# Minibinder design against an HtaA domain-containing protein

The target is an HtaA domain-containing protein from Salinibacterium.

Target sequence: MSERTDATVSTPADTKLPGLIWGVKGSFVRYVSGTGGDVRVAEGAASVDGLLFFPLLDQSDFELATARGTIRFGGNVHFSGHFGALDLTLAEPWLESDERGAVISADTGVAGRVPLVALGGAETLLEGEHIVWAEVETRMLPDAAPLFNGVYGTGERFDALTLRVLAR

Starting binder: MRRRREAREIARRLAEKLRRIAEEASRVPLSSSELERMFAVLDFGFEVYNRFVEEGLLSEEDAREFYEILMEALRVLFRKYIREEYRQ

A model of the two together, with the target as the first chain:
Amino acid sequence: MSERTDATVSTPADTKLPGLIWGVKGSFVRYVSGTGGDVRVAEGAASVDGLLFFPLLDQSDFELATARGTIRFGGNVHFSGHFGALDLTLAEPWLESDERGAVISADTGVAGRVPLVALGGAETLLEGEHIVWAEVETRMLPDAAPLFNGVYGTGERFDALTLRVLAR
Amino acid sequence: MRRRREAREIARRLAEKLRRIAEEASRVPLSSSELERMFAVLDFGFEVYNRFVEEGLLSEEDAREFYEILMEALRVLFRKYIREEYRQ
Repeated sequence: MSERTDATVSTPADTKLPGLIWGVKGSFVRYVSGTGGDVRVAEGAASVDGLLFFPLLDQSDFELATARGTIRFGGNVHFSGHFGALDLTLAEPWLESDERGAVISADTGVAGRVPLVALGGAETLLEGEHIVWAEVETRMLPDAAPLFNGVYGTGERFDALTLRVLAR
Repeated sequence: MRRRREAREIARRLAEKLRRIAEEASRVPLSSSELERMFAVLDFGFEVYNRFVEEGLLSEEDAREFYEILMEALRVLFRKYIREEYRQ
């Protein structure tokens, strides 16, 4: 009889589950909450203390040795406010990496898939069966500006994010 | 006097008020209570706009014009809020 490893039950934003952990932009989230708006999660996404979790769906198009290709995460997060004038969906974020660098894009509904942020460099860490890139710097890409009503400029630093994927 | 004419006039006056609010917020320091009141006027504007559109009281062109004014005011107040350019 094998002993169960002490994998504690934890919040939906548990770093032990493969996925993307990201606060997006703290000032935006505070604005939504502070002006009477709402944040709702679906399709496996979770929200705890301003951090969002998007579960890993597929990494078969990502080559670990080169850090190139696409990693697909799931989940749907919806920000709303101002009688519908604030209406932002971020769904199924993808990491897309090539020789020019890596970005996170998301399905935003009406505007389609939009590249949101460019990722900075990060140290690759091995944690058991997972590869982790922690606290990866992000900067907003120009196509994302309309999603935030033009309040943030291109290159604005967004929240750092953490990626956890399968080592295999 | 027709309901559409009345709605257009109400929307025009509200849009002018919101335009002035956005201009004031862009140029002068605000207290927190002033910013809160400006958001309340803005939200009232969106509520009225939504009702007029739902009831068919605005032409497509007028609706687009008024929505753009509401969104510009939102942008200014949003920016003021996140940059904490107001006093308590």

All structures and outcomes here are computed by a prediction model rather than measured, so real binding may differ.

## 1. Phe39Tyr, Asp43Tyr, Glu47Thr and Arg75Leu

In the binder's second helix, Phe39 rests against target Tyr31, Thr35 and His82, Asp43 hydrogen-bonds to target His82, and both Asp43 and Glu47 touch target Phe83. Arg75, in the third helix, hydrogen-bonds to target Asn149.

Swapping all four is predicted to be severely damaging, so the starting binder remains the parent sequence. The model cannot place this design reliably. Lost hydrogen bonds and crowding by the tyrosines are plausible causes, but no single swap can be blamed.

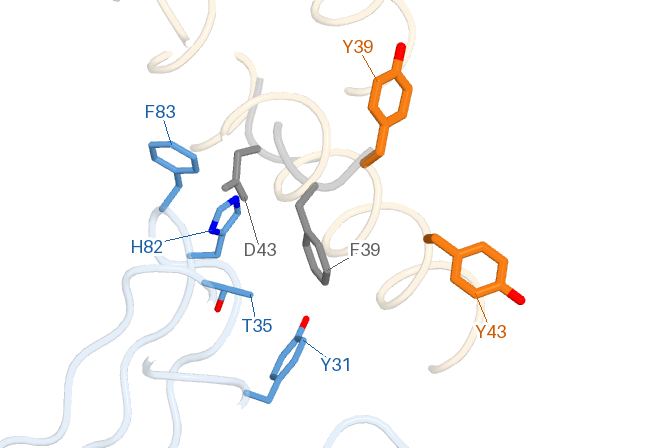
Phe39Tyr and Asp43Tyr beside target Tyr31, Thr35, His82 and Phe83, with old side chains in gray, new ones in orange and target residues in blue. Throughout, dashed lines are the polar contacts of just the one model drawn; the discussion ignores those that don't recur across predictions.

## 2. Asn50Leu and Ile82Val

Binder Asn50 hydrogen-bonds to the backbone of target Phe83, while binder Ile82, in the third helix, lies against target Ser27 and Tyr152.

Predicted affinity is about the same, and neither swap is kept. Leucine's side chain cannot form the hydrogen bond and only grazes target Phe83, which binder Phe46 now contacts. Valine retains target Ser27 but loses Tyr152. The swaps could be individually neutral or could offset each other.

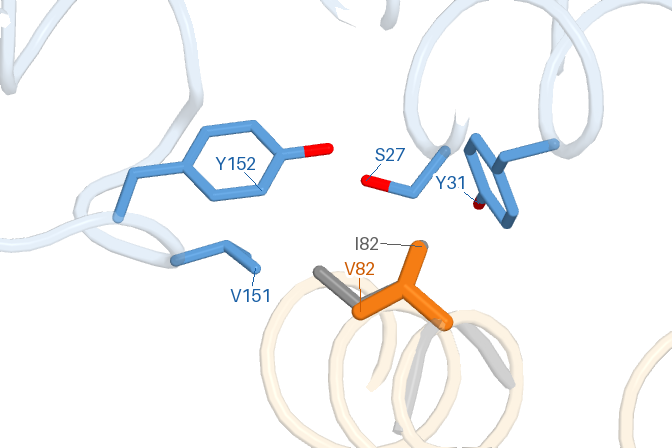
Ile82Val near target Ser27, Tyr31, Val151 and Tyr152.

## 3. Asp43Val, Tyr67Ile, Leu74His and Phe78Trp

Binder Asp43 and Leu74 both contact target His82, and binder Tyr67 brushes target Ala85. Binder Phe78 nestles among target Phe28, Tyr31, Val151 and Tyr152.

The modelled interaction gets much weaker, and the design is dropped. No dependable binding arrangement emerges. Tryptophan may overfill the hydrophobic pocket, histidine may be too polar at 74, and valine cannot replace aspartate's hydrogen bond.

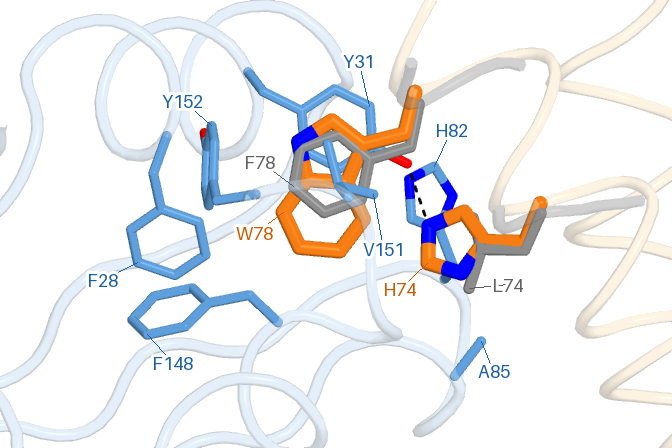
Phe78Trp and Leu74His among target Phe28, Tyr31, His82, Val151 and Tyr152.

## 4. Ile82Val

This swap alone removes one carbon from the binder side chain that touches target Ser27 and Tyr152.

It is predicted to boost binding, and the design becomes the parent sequence. Valine contacts target Ser27 and Tyr31. Binder Phe78 gains target Phe148 and binder Phe46 gains target Phe83, although binder Met71 loses a backbone hydrogen bond to target Asn149. The smaller side chain may let the helices settle more snugly. In hindsight, Asn50Leu probably cancelled this benefit in design 2.

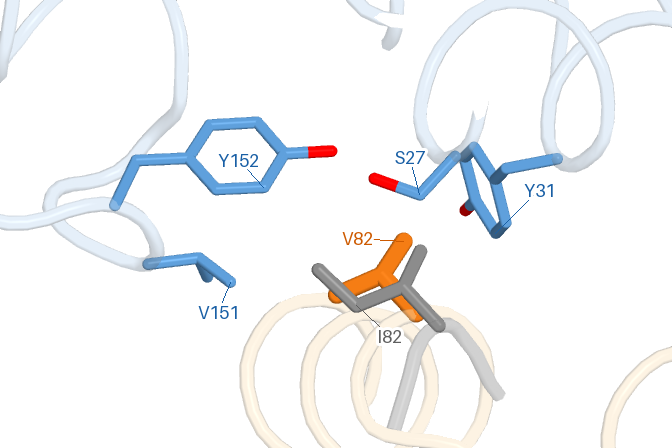
Ile82Val with target Ser27, Tyr31, Val151 and Tyr152.

## 5. Leu74Met and Tyr86Glu

Binder Leu74 leans on target His82. Tyr86, near the binder's C-terminus, has no lasting contact with the target.

Predicted affinity is higher, and both swaps are carried forward. Met74 keeps the histidine contact, and binder Glu85 forms a salt bridge with target Arg30. Against that, Glu86 sits near the like-charged target Glu156, and the Phe148 and Tyr31 contacts gained in design 4 lapse. Methionine's flexibility or the new salt bridge may explain the gain, but the swaps are not tested separately.

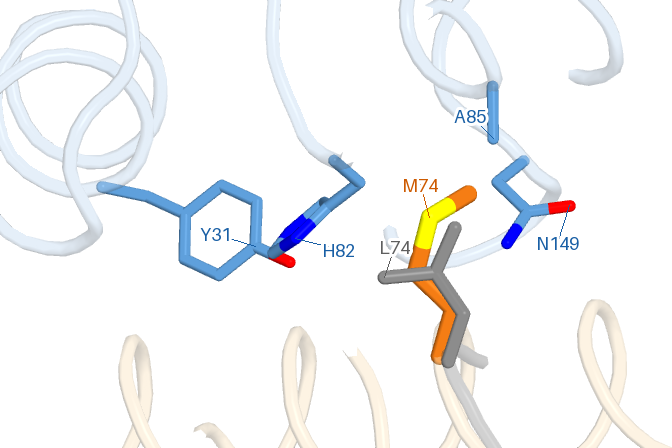
Leu74Met near target Tyr31, His82, Ala85 and Asn149.

## 6. Phe46Leu, Glu47Ile, Tyr67Leu and Arg75Met

Binder Phe46 covers the target loop residues His82, Phe83 and Ala85, and Glu47 also touches that phenylalanine. Binder Tyr67 skims target Ala85, and Arg75 lies against target Asn149.

Together the swaps are predicted to diminish binding, so the parent sequence stands. Ile47 still reaches target Phe83, but Leu46 does not. Leu67 makes no persistent contact, and Met75 only grazes target Asn149 and Val151. Binder Met74 picks up target Ala85, yet thinner packing on both target loops probably outweighs this.

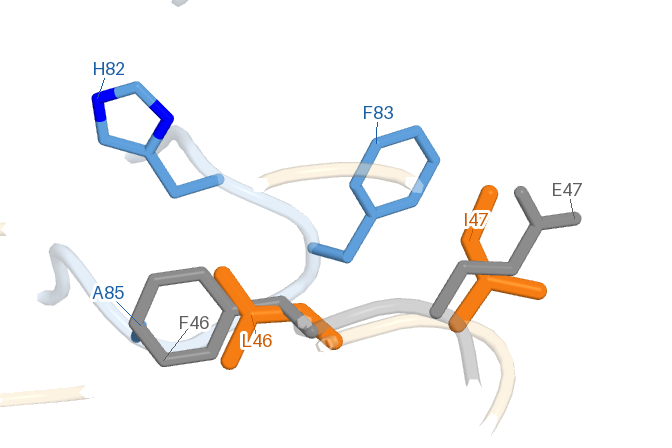
Phe46Leu and Glu47Ile beside target His82, Phe83 and Ala85.

## 7. Phe44Glu, Glu47Arg, Arg79Ala and Glu85Asp

Binder Phe44 has no regular partner on the target, and Glu47 touches target Phe83. Binder Arg79 contacts target Val151 and hydrogen-bonds to the backbone of target Gly150, while binder Glu85 pairs with target Arg30.

This combination is predicted to be advantageous and becomes the parent sequence. Glu44 stays out of the interface, Arg47 lies on target Phe83, Ala79 keeps target Val151 without the hydrogen bond, and Asp85 preserves the salt bridge. Binder Val82 gains target Tyr152, and binder Glu86 gains a salt bridge with target Lys25. Arginine often pairs well with aromatic rings, and the shorter side chains may ease the third helix into place, though no swap can be singled out.

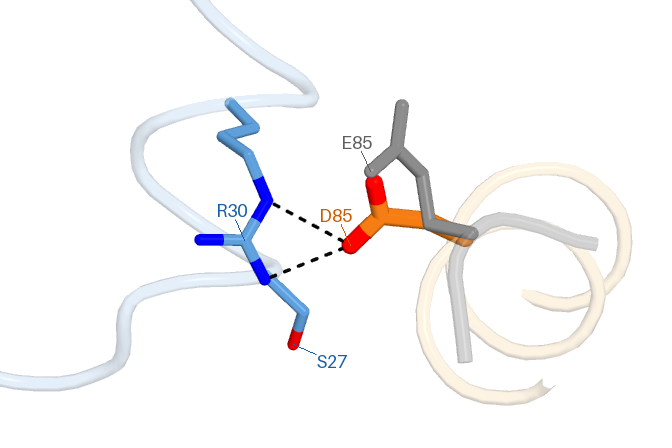
Glu85Asp beside target Ser27 and Arg30.

## 8. Ala11Ser and Arg51Ile

Neither Ala11, in the binder's first helix, nor Arg51, in its second, engages the target.

The swaps are predicted to be tolerated but bring no benefit, and are not kept. The new residues also stay clear of the target, which probably explains the result.

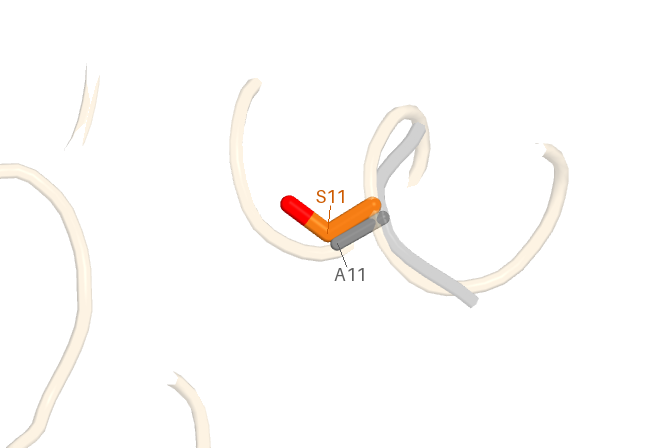
Ala11Ser, with no target residue close enough to draw.

## 9. Arg47Ile, Tyr67Asp, Met74Thr and Asp85Tyr

Binder Arg47 and Met74 rest on target Phe83 and His82, respectively. Binder Tyr67 brushes target Ala85, and binder Asp85 forms the salt bridge to target Arg30.

Predicted affinity is far lower, and the design is discarded. Ile47 holds target Phe83, but Asp67 has no stable contact and Tyr85 hardly reaches target Arg30. The short Thr74 loses target His82, as does binder Phe46, and the bridge from binder Glu86 to target Lys25 disappears. Stripping both the histidine packing and these charge pairs is the likely cause.

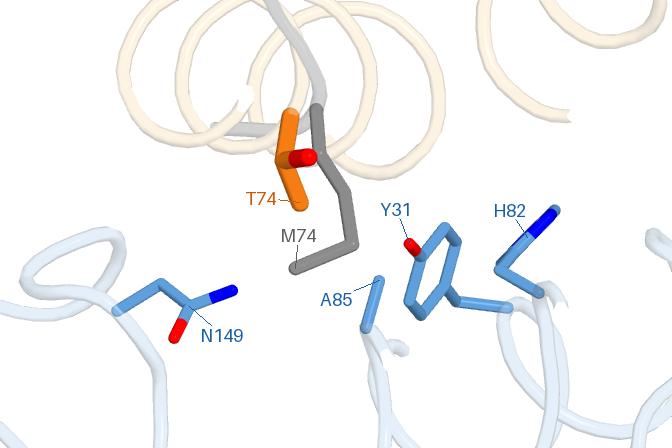
Met74Thr near target Tyr31, His82, Ala85 and Asn149.

## 10. Ile21Ala and Asp62Gln

Ile21, in the binder's first helix, and Asp62, early in its third, have no consistent target contacts.

The modelled interaction is essentially unchanged, and the parent sequence stays. Neither replacement engages the target, so side-chain size and charge seem to matter little here.

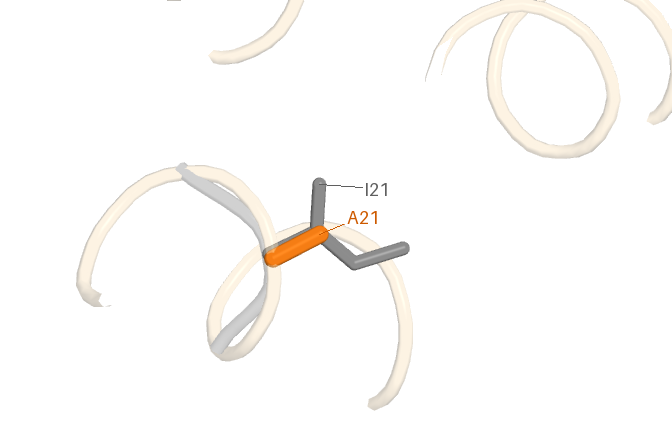
Ile21Ala, with no target residue in drawing range.

## 11. Glu23Ala and Tyr81Phe

Binder Glu23 lies outside the interface, whereas binder Tyr81 sits against Tyr31 and Thr35 on a target helix.

Predicted affinity holds level, and neither swap is adopted. Ala23 makes no contact. Phe81 keeps both partners and adds target Arg30, suggesting that the ring does the work at this position.

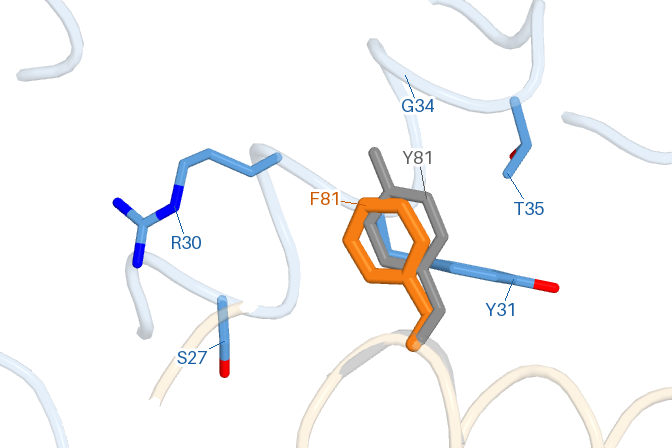
Tyr81Phe facing target Arg30, Tyr31 and Thr35.

## 12. Glu24Arg and Arg83Glu

These swaps reverse the charges at binder positions 24 and 83, neither of which holds a target contact.

Both together are predicted to be tolerated, without displacing the parent sequence. The new side chains find no partners, and binder Glu86 loses its salt bridge to target Lys25. That bridge may therefore contribute little.

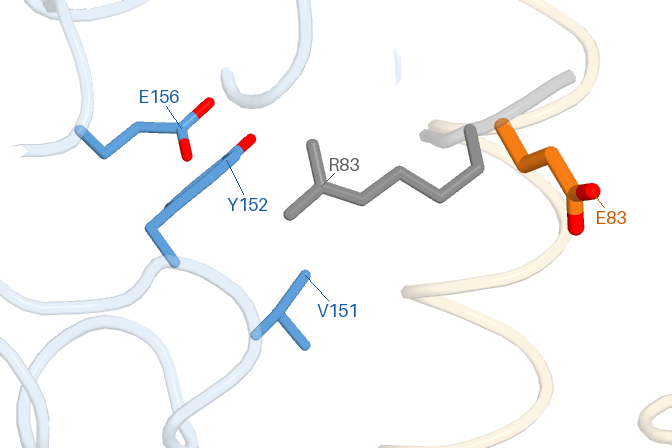
Arg83Glu near target Val151, Tyr152 and Glu156.

## 13. Tyr81Phe

On its own, this swap removes the hydroxyl from the binder ring that contacts target Tyr31 and Thr35.

Binding is predicted to stay much the same, so tyrosine is retained. Phenylalanine again touches target Arg30, Tyr31 and Thr35, supporting the idea that the hydroxyl is dispensable.

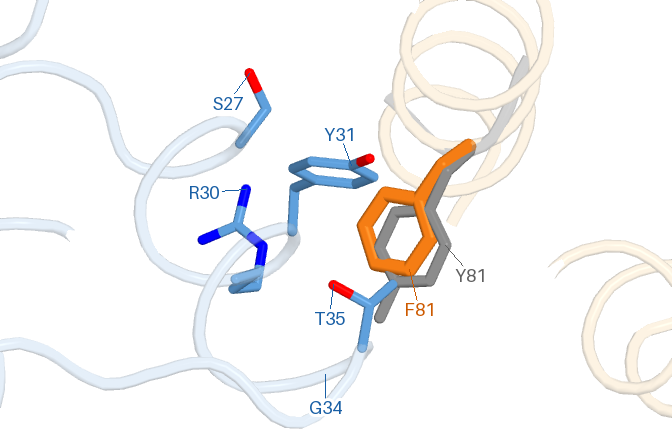
Tyr81Phe alongside target Arg30, Tyr31 and Thr35.

## 14. Arg83Gln

Binder Arg83, which has no enduring target contact, becomes a neutral polar residue.

The modelled interaction is neither stronger nor weaker, and the swap is set aside. Glutamine gains no partner, and the bridge to target Lys25 is again lost at no evident cost.

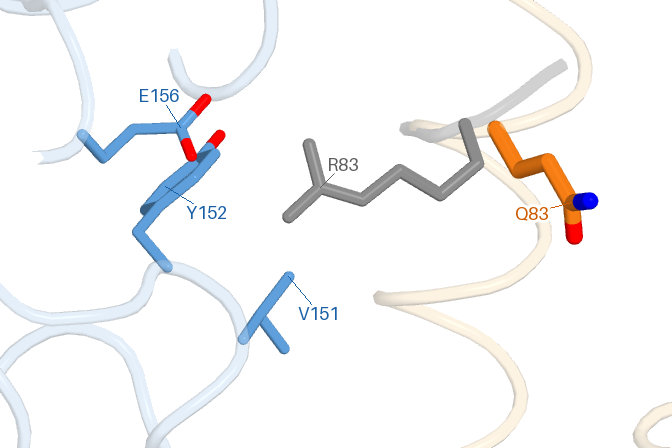
Arg83Gln near target Val151, Tyr152 and Glu156.

## 15. Ile21Ala

Binder Ile21, away from the interface, is shortened with no accompanying swap.

Predicted affinity does not move appreciably, and the parent sequence is kept. Alanine likewise makes no target contact, consistent with design 10.

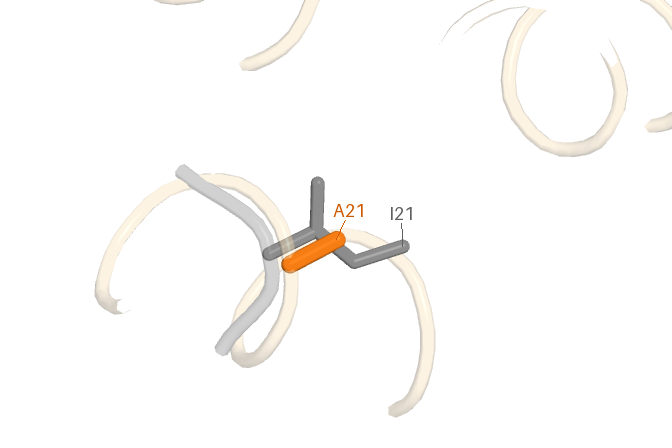
Ile21Ala, too far from the target for any of its residues to be drawn.

## What the predictions favor

Design 7 is the best overall, with a confidently modelled interface and far higher predicted affinity than the start. It carries Phe44Glu, Glu47Arg, Leu74Met, Arg79Ala, Ile82Val, Glu85Asp and Tyr86Glu.

Final binder: MRRRREAREIARRLAEKLRRIAEEASRVPLSSSELERMFAVLDEGFRVYNRFVEEGLLSEEDAREFYEILMEAMRVLFAKYVREDERQ

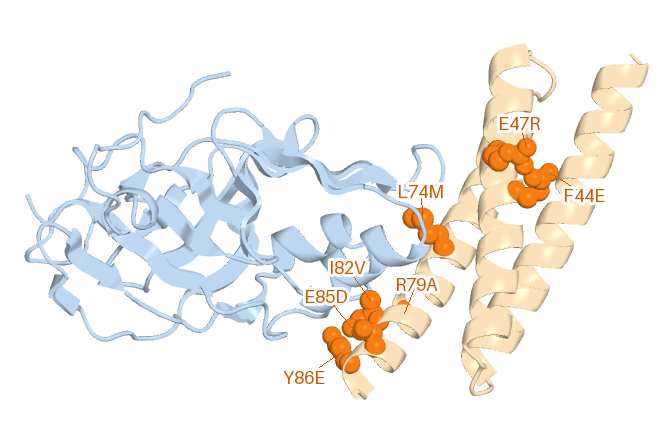
The whole final complex, with the target in pale blue, the binder in pale orange and side chains that differ from the start as orange spheres.

Around target His82 and Phe83, the predictions favor aromatic packing from binder Phe39 and Phe46, hydrogen bonds from Asp43 and Asn50, and long side chains such as Arg47 and Met74. On the third helix, binder Arg75 lies against target Asn149, and Phe78 fills the pocket of target Phe28, Tyr31, Phe148 and Val151. Binder position 81 accepts tyrosine or phenylalanine, and position 82 prefers valine to isoleucine, the only gain traced to a single swap. An acid at binder position 85 suits target Arg30, while the bridge to target Lys25 appears optional.

The predictions argue against removing the hydrogen bonds at binder positions 43 and 50, shrinking Phe46, enlarging Phe78, placing polar residues at 74, or replacing Arg75 with a hydrophobic residue, although each warning rests on combined swaps. The tested changes in the binder's first helix and at positions 51, 62 and 83 offer no predicted gain.